The starting design is a nanobody modelled against a bacterial plasmid stabilization protein.

Target sequence: MTYQLQFTDIALANLKKYPVKDQSLILGKTEQLADQPLQKSNVKRLVDFDVSYRLRAGNYRIFFERDDTLKIIDIIDILPRDRAYQRNR

Starting nanobody: QVQLQESGGGLVQAGGSLRLSCAASGSTSNIKMMGWYRQAPGKQRELLASIFSLNIILYADSVKDRFTISRDNAKNTVYLQINSLKPEDTAVYYCNSVTIDDDDEIYDYWGQGTQVTVSS

Folding the sequences together gives this model.
């Protein structure tokens, strides 16, 4: 089951700042997620946070929403793990 | 194992266009992403464009209005159309593919590169 990926402008702007190898890993993991949208590996449901899910990709955290009716994965933000839970800055 | 072969490079005048091709062979069903990079002398290799198996496309800001990536799945071939060429686009252009295994190991494969030279 394959969902459609989309990225916010903030997520893309942050992604473009990261090293090319990290961009490749991050983008590969988001494609993997879209191909297996209900995977539990590297995915955590967040509680009391402004985004529902986090996908781990190496030293990065990918914050996303999932719409199971429209079959969409919406990539909200992409941050290094040491800044990930301060994303409103 | 994936093998990549670029073609389509050459000498072109400023303002011109080229279409680069990258044909993939070998274990192509495992490819998650293909991308185009370039490297000018004395500079780091930079990612220009990538296309994922789900047709998500990412462009570097420096080229997004002039370059277009596309894919022909029947031929296992990815293209880079490069328009409005400038002397600063002179570089070796490389095709890349990425696989990721179940242990999160990244395997990437590179072509030999194709030279693009833009004369003023």
């Amino acid at each position: 089951m394959t969902y459609q990926l989309q990225f916010t402008d903030i997520a893309l702007a942050n992604l473009k700042k990261y090293p090319v190898k990290d961009q490749s890993l991050i983008l590969g993991k988001t494609e993997q997620l879209a191909d297996q949208p209900l995977q539990k590996s590297n995915v955590k449901r967040l509680v009391d946070f402004d985004v529902s899910y986090r996908l781990r990709a190496g030293n990065y955290r990918i914050f996303f929403e999932r719409d199971d009716t429209l079959k969409i994965i919406d990539i909200i933000d992409i941050l290094p793990r040491d800044r990930a839970y301060q994303r409103n800055r | 194992q994936v093998q990549l072969q670029e073609s389509g490079g050459g000498l072109v005048q400023a303002g011109g266009s080229l279409r680069l091709s990258c044909a993939a062979s070998g274990s192509t069903s495992n490819i998650k992403m293909m991308g185009w990079y370039r490297q000018a002398p004395g500079k780091q290799r930079e990612l220009l464009a990538s296309i994922f198996s789900l047709n998500i496309i990412l462009y570097a800001d420096s080229v997004k209005d002039r370059f277009t990536i596309s894919r022909d799945n029947a031929k296992n071939t990815v293209y880079l159309q490069i328009n409005s060429l400038k002397p600063e686009d002179t570089a070796v252009y490389y095709c890349n593919s990425v696989t990721i295994d179940d242990d999160d190991e990244i395997y990437d494969y590179w072509g030999q590169g194709t030279q693009v030279t833009v004369s003023s």

The nanobody sits on a largely helical face of the target. In CDR2, F52 rests on target L27, I56 on F7 and L54 on E31, which also accepts a hydrogen bond from binder S53. In CDR3, V98, I100 and I106 meet target S24, L25 and K21, respectively, while D104 forms a salt bridge with K29. Framework L47 touches target V20, and framework D61 pairs with target K16.

Residues are numbered sequentially along each chain, not by an antibody scheme, and all edits are to the binder. Every structure and binding effect described here is computed rather than measured.

## Candidate 1

L to V at position 54 greatly improves the modelled interface. This CDR2 leucine packed only on target E31, whereas valine also reaches L5 and L27. The shorter, branched side chain probably fits more closely against these two leucines. The candidate becomes the running best.

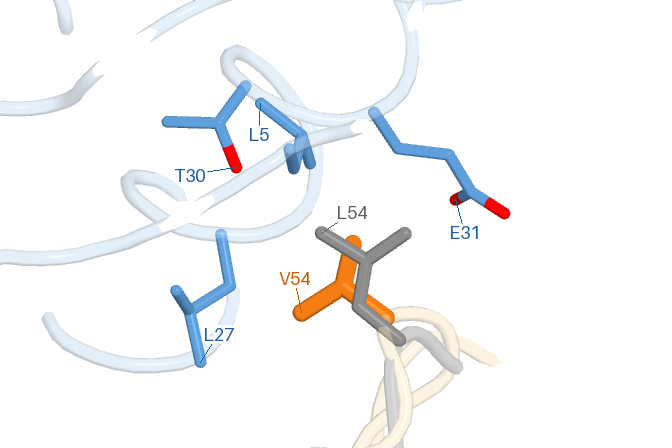
L to V at position 54 near target L5, L27 and E31, with the old binder laid onto the new pose; in close-ups, old side chains are gray, new ones orange and target residues blue. The close-ups each come from a single predicted structure, whose polar contacts are dashed; the text goes by what most predictions agree on, which may be fewer bonds.

## Candidate 2

Two CDR3 edits, I to L at position 100 and I to T at position 106, are together expected to enhance affinity. Residue 100 keeps target L25 and trades S24 for G28, whose lack of a side chain may leave room for leucine. Residue 106 replaces packing on target K21 with a backbone hydrogen bond to it and touches L25. Binder D104 also gains packing on K29. Neither edit can be credited alone, and both are carried forward.

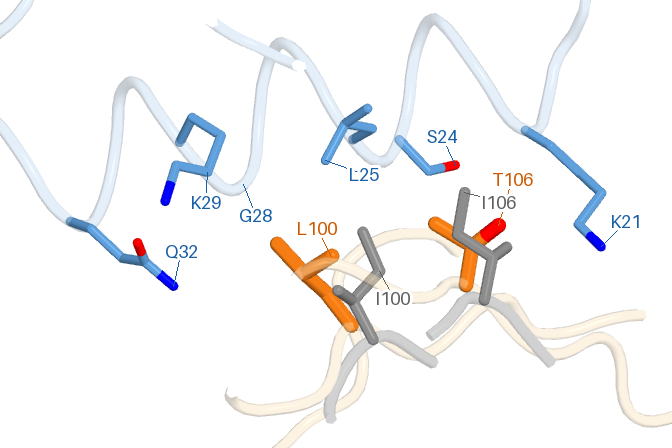
I to L at position 100 and I to T at position 106, near target K21, L25 and G28.

## Candidate 3

Combining K to V at position 32, N to G at 55, L to F at 58 and D to E at 108 gives a better predicted binder. In CDR1, V32 gives up lysine's salt bridge with target E31 but keeps G28 and adds S24. Beside binder I56, the aromatic F58 extends leucine's contact with target K16 to L15 and Q23. Residue 55 has no steady contact in either form, and residue 108 loses target K21. Broader packing may explain the gain, and all four edits enter the running best.

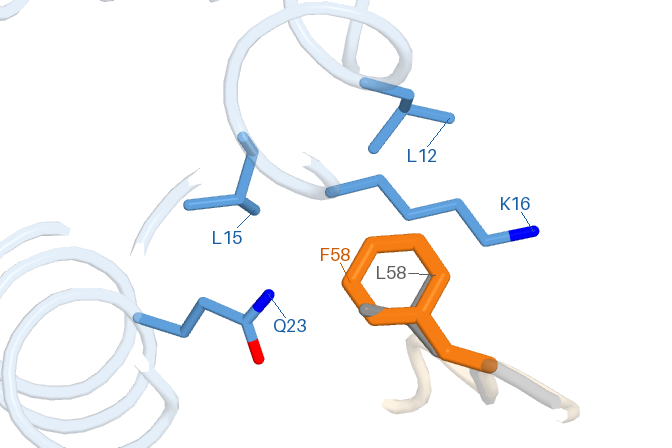
L to F at position 58, near target L15, K16 and Q23.

## Candidate 4

With S to T at position 53 and V to R at 54, the modelled interface deteriorates sharply. T53 preserves the hydrogen bond to target E31. R54 gains a backbone hydrogen bond to E31 and a salt bridge with D35 but loses L5 and L27, while binder I56 loses target L12. The new polar contacts apparently cannot replace hydrophobic packing, and the pair is dropped.

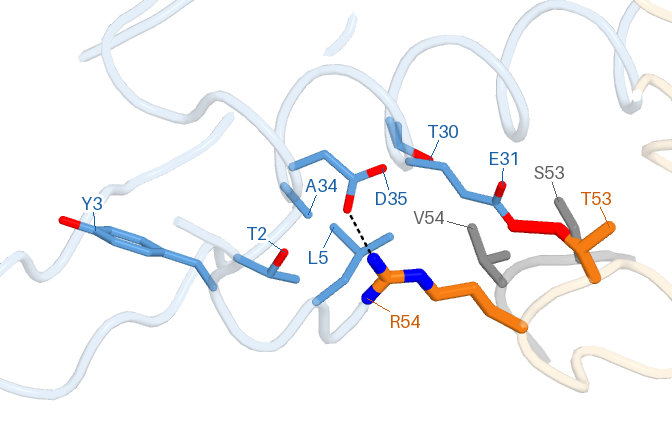
V to R at position 54 and S to T at 53, near target L5, E31 and D35.

## Candidate 5

I to V at position 56 leaves predicted binding essentially unchanged. Although one carbon smaller, valine still covers target F7, L12 and L27, and binder V54 now also touches F7. Either branched residue seems to suit this hydrophobic patch. The running best keeps isoleucine.

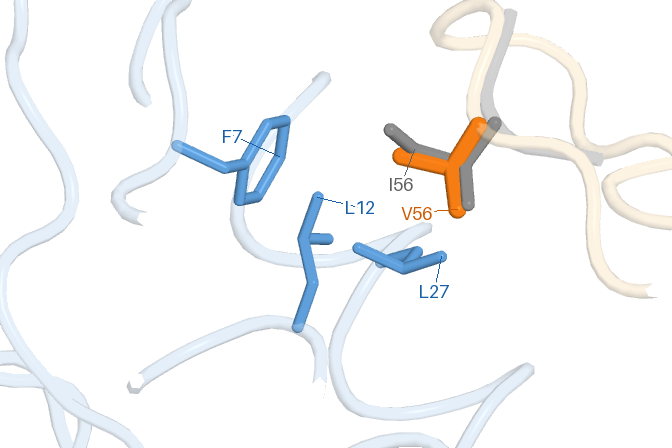
I to V at position 56, near target F7, L12 and L27.

## Candidate 6

On its own, S to T at position 53 makes little difference to expected affinity. Both hydroxyls hydrogen-bond to target E31, which points to arginine as the main liability in candidate 4. Serine is retained.

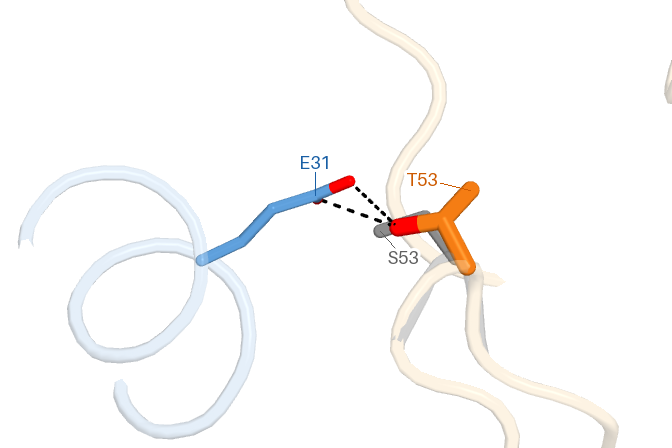
S to T at position 53, beside target E31.

## Candidate 7

S to D at position 53, F to L at 58, L to I at 100 and D to N at 104 produce a much poorer predicted binder. D53 replaces the hydrogen bond to target E31 with a nearby like charge, and neutral N104 loses the K29 salt bridge. L58 only grazes target K16 and Q23, and binder I100 and V32 both lose G28. Worse electrostatics and thinner packing probably both contribute. None of the edits is kept.

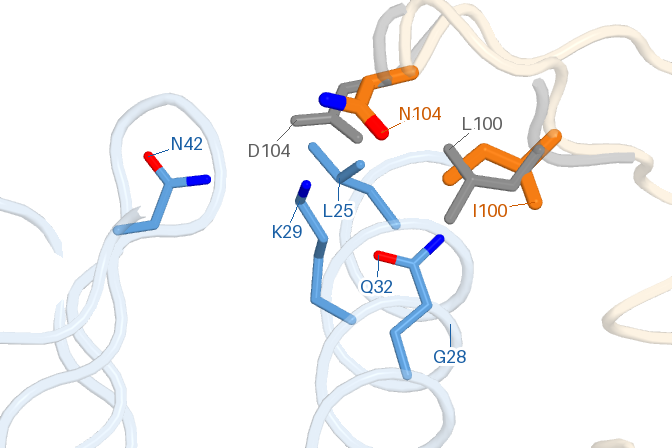
D to N at position 104 and L to I at 100, near target L25, G28 and K29.

## Candidate 8

F to L at position 52 with I to L at 56 is predicted to impair binding severely. No reliable pose emerges, so new contacts cannot explain the result. In the running best, which stands, F52 covers target Q23, S24 and L27, and I56 covers F7, L12 and L27. Reshaping both residues may unsettle their shared packing around L27.

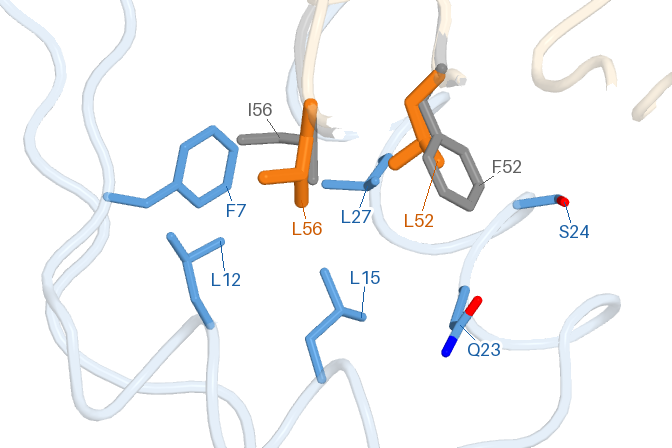
F to L at position 52 and I to L at 56, laid onto the earlier design's pose near target F7, L12, Q23 and L27.

## Candidate 9

Predicted affinity holds about level with S to Q at position 53 and I to V at 56. Q53 packs on target E31 instead of hydrogen-bonding to it, suggesting that this bond is dispensable. V56 keeps the same hydrophobic partners, and binder V54 again gains target F7. Neither edit is adopted.

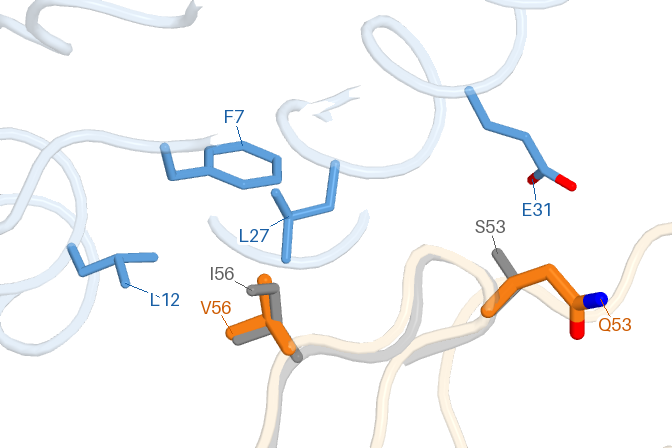
I to V at position 56 and S to Q at 53, near target F7, L12, L27 and E31.

## Candidate 10

F to Y at position 52, I to L at 56, F to T at 58 and L to M at 100 are jointly expected to reduce affinity. Y52 keeps its packing and adds a hydrogen bond to target Q23, while M100 extends to K29 and Q32. However, L56 retains only target L12, and the small T58 scarcely reaches K16. These losses seem to outweigh the additions, and the set is discarded.

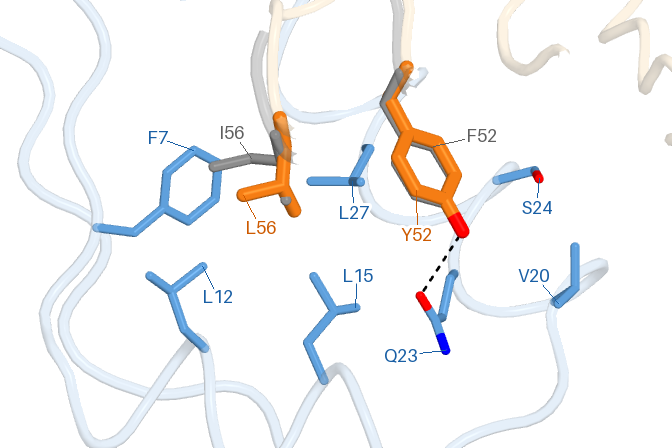
F to Y at position 52 and I to L at 56, near target F7, L12, Q23 and L27.

## Candidate 11

V to Y at position 54 causes the modelled interface to deteriorate markedly. Tyrosine still packs on target L5 and E31 but loses L27. Its ring is probably too bulky to settle where valine does, so V54 stays.

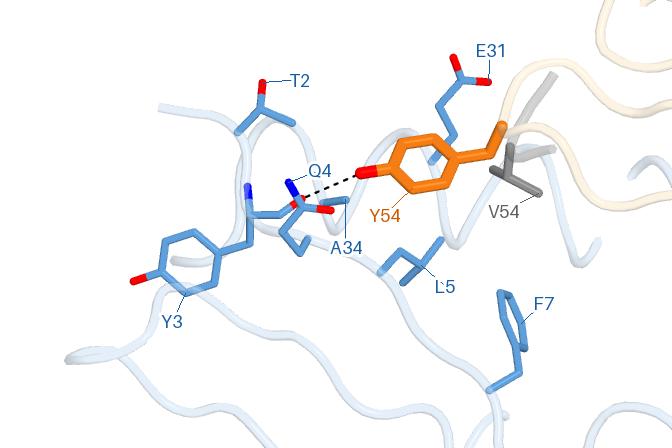
V to Y at position 54, near target L5, F7 and E31.

## Candidate 12

A far poorer predicted binder results from F to N at position 52, V to H at 54, F to Y at 58 and T to W at 106. The pose is too uncertain to assign contacts or single out a cause. Placing polar residues at two positions that packed on target L27 is one plausible problem. The running best is unchanged.

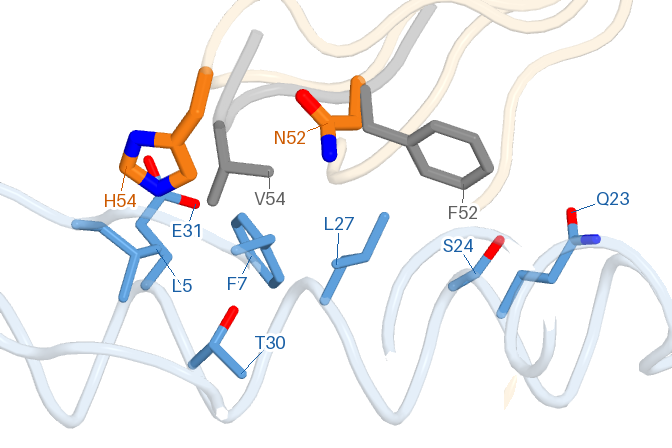
V to H at position 54 and F to N at 52, laid onto the earlier design's pose near target L5, Q23, L27 and E31.

## Candidate 13

I to V at position 56 with D to G at 103 has no clear effect on predicted binding. V56 again holds target F7, L12 and L27, with binder V54 picking up F7. Residue 103 in CDR3 has no steady contact before or after, which may be why its charge can be spared. The edits are not carried forward.

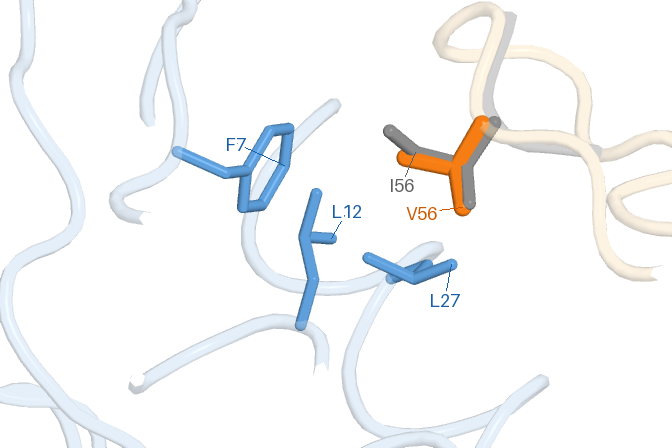
I to V at position 56, with target F7, L12 and L27.

## Candidate 14

V to A at position 32, M to F at 33, F to N at 58 and D to G at 104 are expected to reduce affinity substantially. A32 loses target G28, while F33 simply keeps methionine's contact with V20. N58 only brushes target K16 and Q23, G104 cannot form the K29 salt bridge, and binder I56 loses L12. Smaller side chains probably weaken several anchors at once, and the set is dropped.

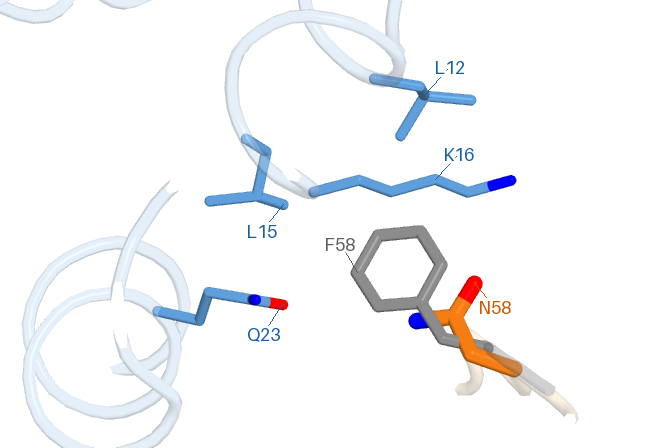
F to N at position 58, near target L15, K16 and Q23.

## Candidate 15

F to W at position 58 with T to I at 106 is predicted to impair binding. Despite its size, W58 touches only target K16, losing L15 and Q23. I106 adds target K21 and S24 to L25, threonine's only partner in the running best. Ring shape at position 58 may therefore matter more than bulk, although the edits are not separated. Neither is kept.

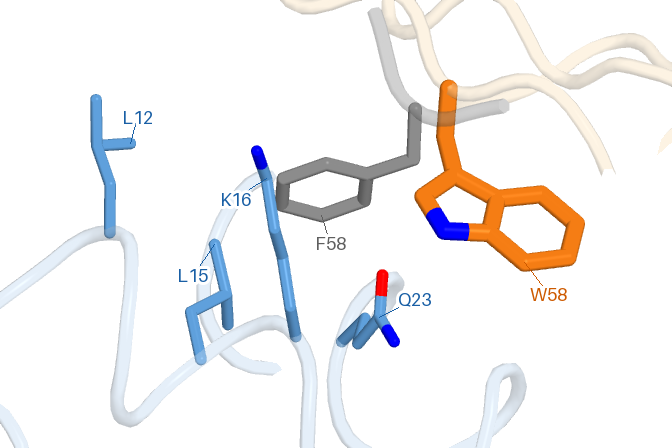
F to W at position 58, near target L15, K16 and Q23.

## Candidate 16

After V to R at position 54 and F to M at 58, predicted affinity falls steeply. R54 hydrogen-bonds to the backbone of target Y3, makes a backbone hydrogen bond to E31 and pairs with D35, but again loses L5 and L27. M58 keeps target L15 and K16 without Q23, and binder I56 loses L12. As in candidate 4, polar gains appear not to offset lost packing. The running best stands.

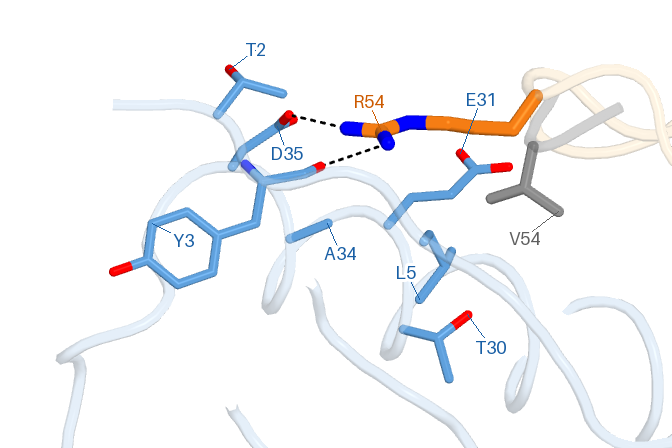
V to R at position 54, near target Y3, L5, E31 and D35.

## Candidate 17

The modelled interface deteriorates with F to A at position 52, F to V at 58, V to F at 98 and T to L at 106. A52 hardly reaches target L27, and V58 keeps only K16. F98 adds target V20 and K21 to S24, and L106 trades L25 for K21 and S24. Binder M33 also gains target Q23 and S24, and L100 gains K29. This packing may partly compensate for the two lost rings, but the set is not adopted.

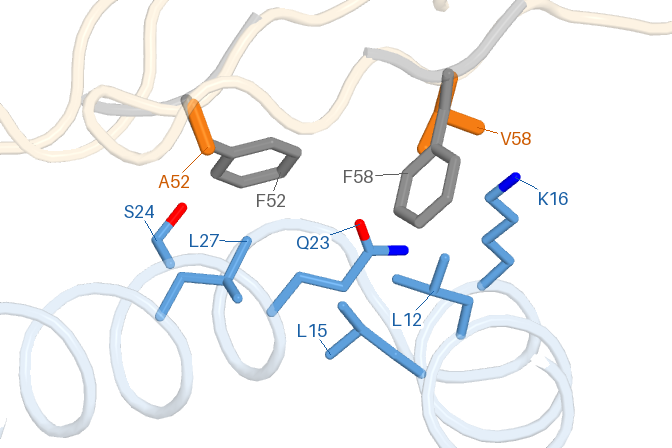
F to V at position 58 and F to A at 52, near target K16, Q23 and L27.

## What the predictions favor

The overall best is candidate 3, which includes the edits of candidates 1 and 2. It has a confidently modelled interface and is a far better predicted binder than the start.

Final nanobody: QVQLQESGGGLVQAGGSLRLSCAASGSTSNIVMMGWYRQAPGKQRELLASIFSVGIIFYADSVKDRFTISRDNAKNTVYLQINSLKPEDTAVYYCNSVTLDDDDETYEYWGQGTQVTVSS

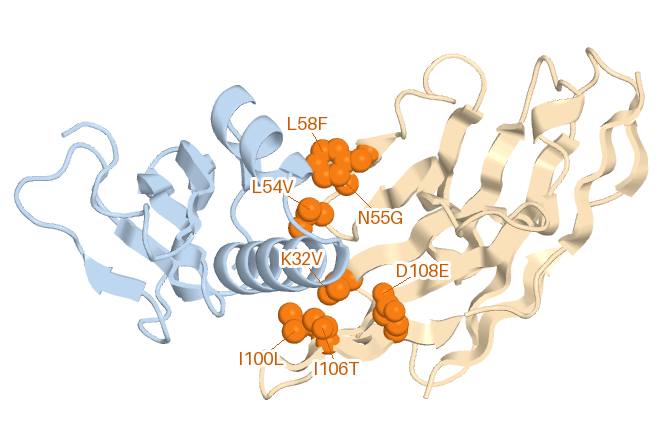
The final complex, with the target pale blue, the binder pale orange and side chains that differ from the start as orange spheres.

The predictions favor closely fitted hydrophobic packing from CDR2 and the residues beside it. The clearest preference is for compact valine at binder position 54, against target L5 and L27. Isoleucine or valine suits position 56, over target F7, L12 and L27. Phenylalanine is favored at 52, on target Q23, S24 and L27, and at 58, on L15, K16 and Q23. Binder V32 and L100 cover target G28, T106 touches L25, and acidic D104 pairs with K29. Support for positions 32, 52, 58, 100, 104 and 106 comes only from combined edits. Position 53 tolerates neutral polar residues beside target E31.

The models argue against bulky or charged residues at 54 and, less directly, against leucine at 56, an acid at 53, replacing either phenylalanine, or removing the charge at 104. Extra hydrogen bonds and salt bridges bring no predicted benefit here when they cost hydrophobic packing.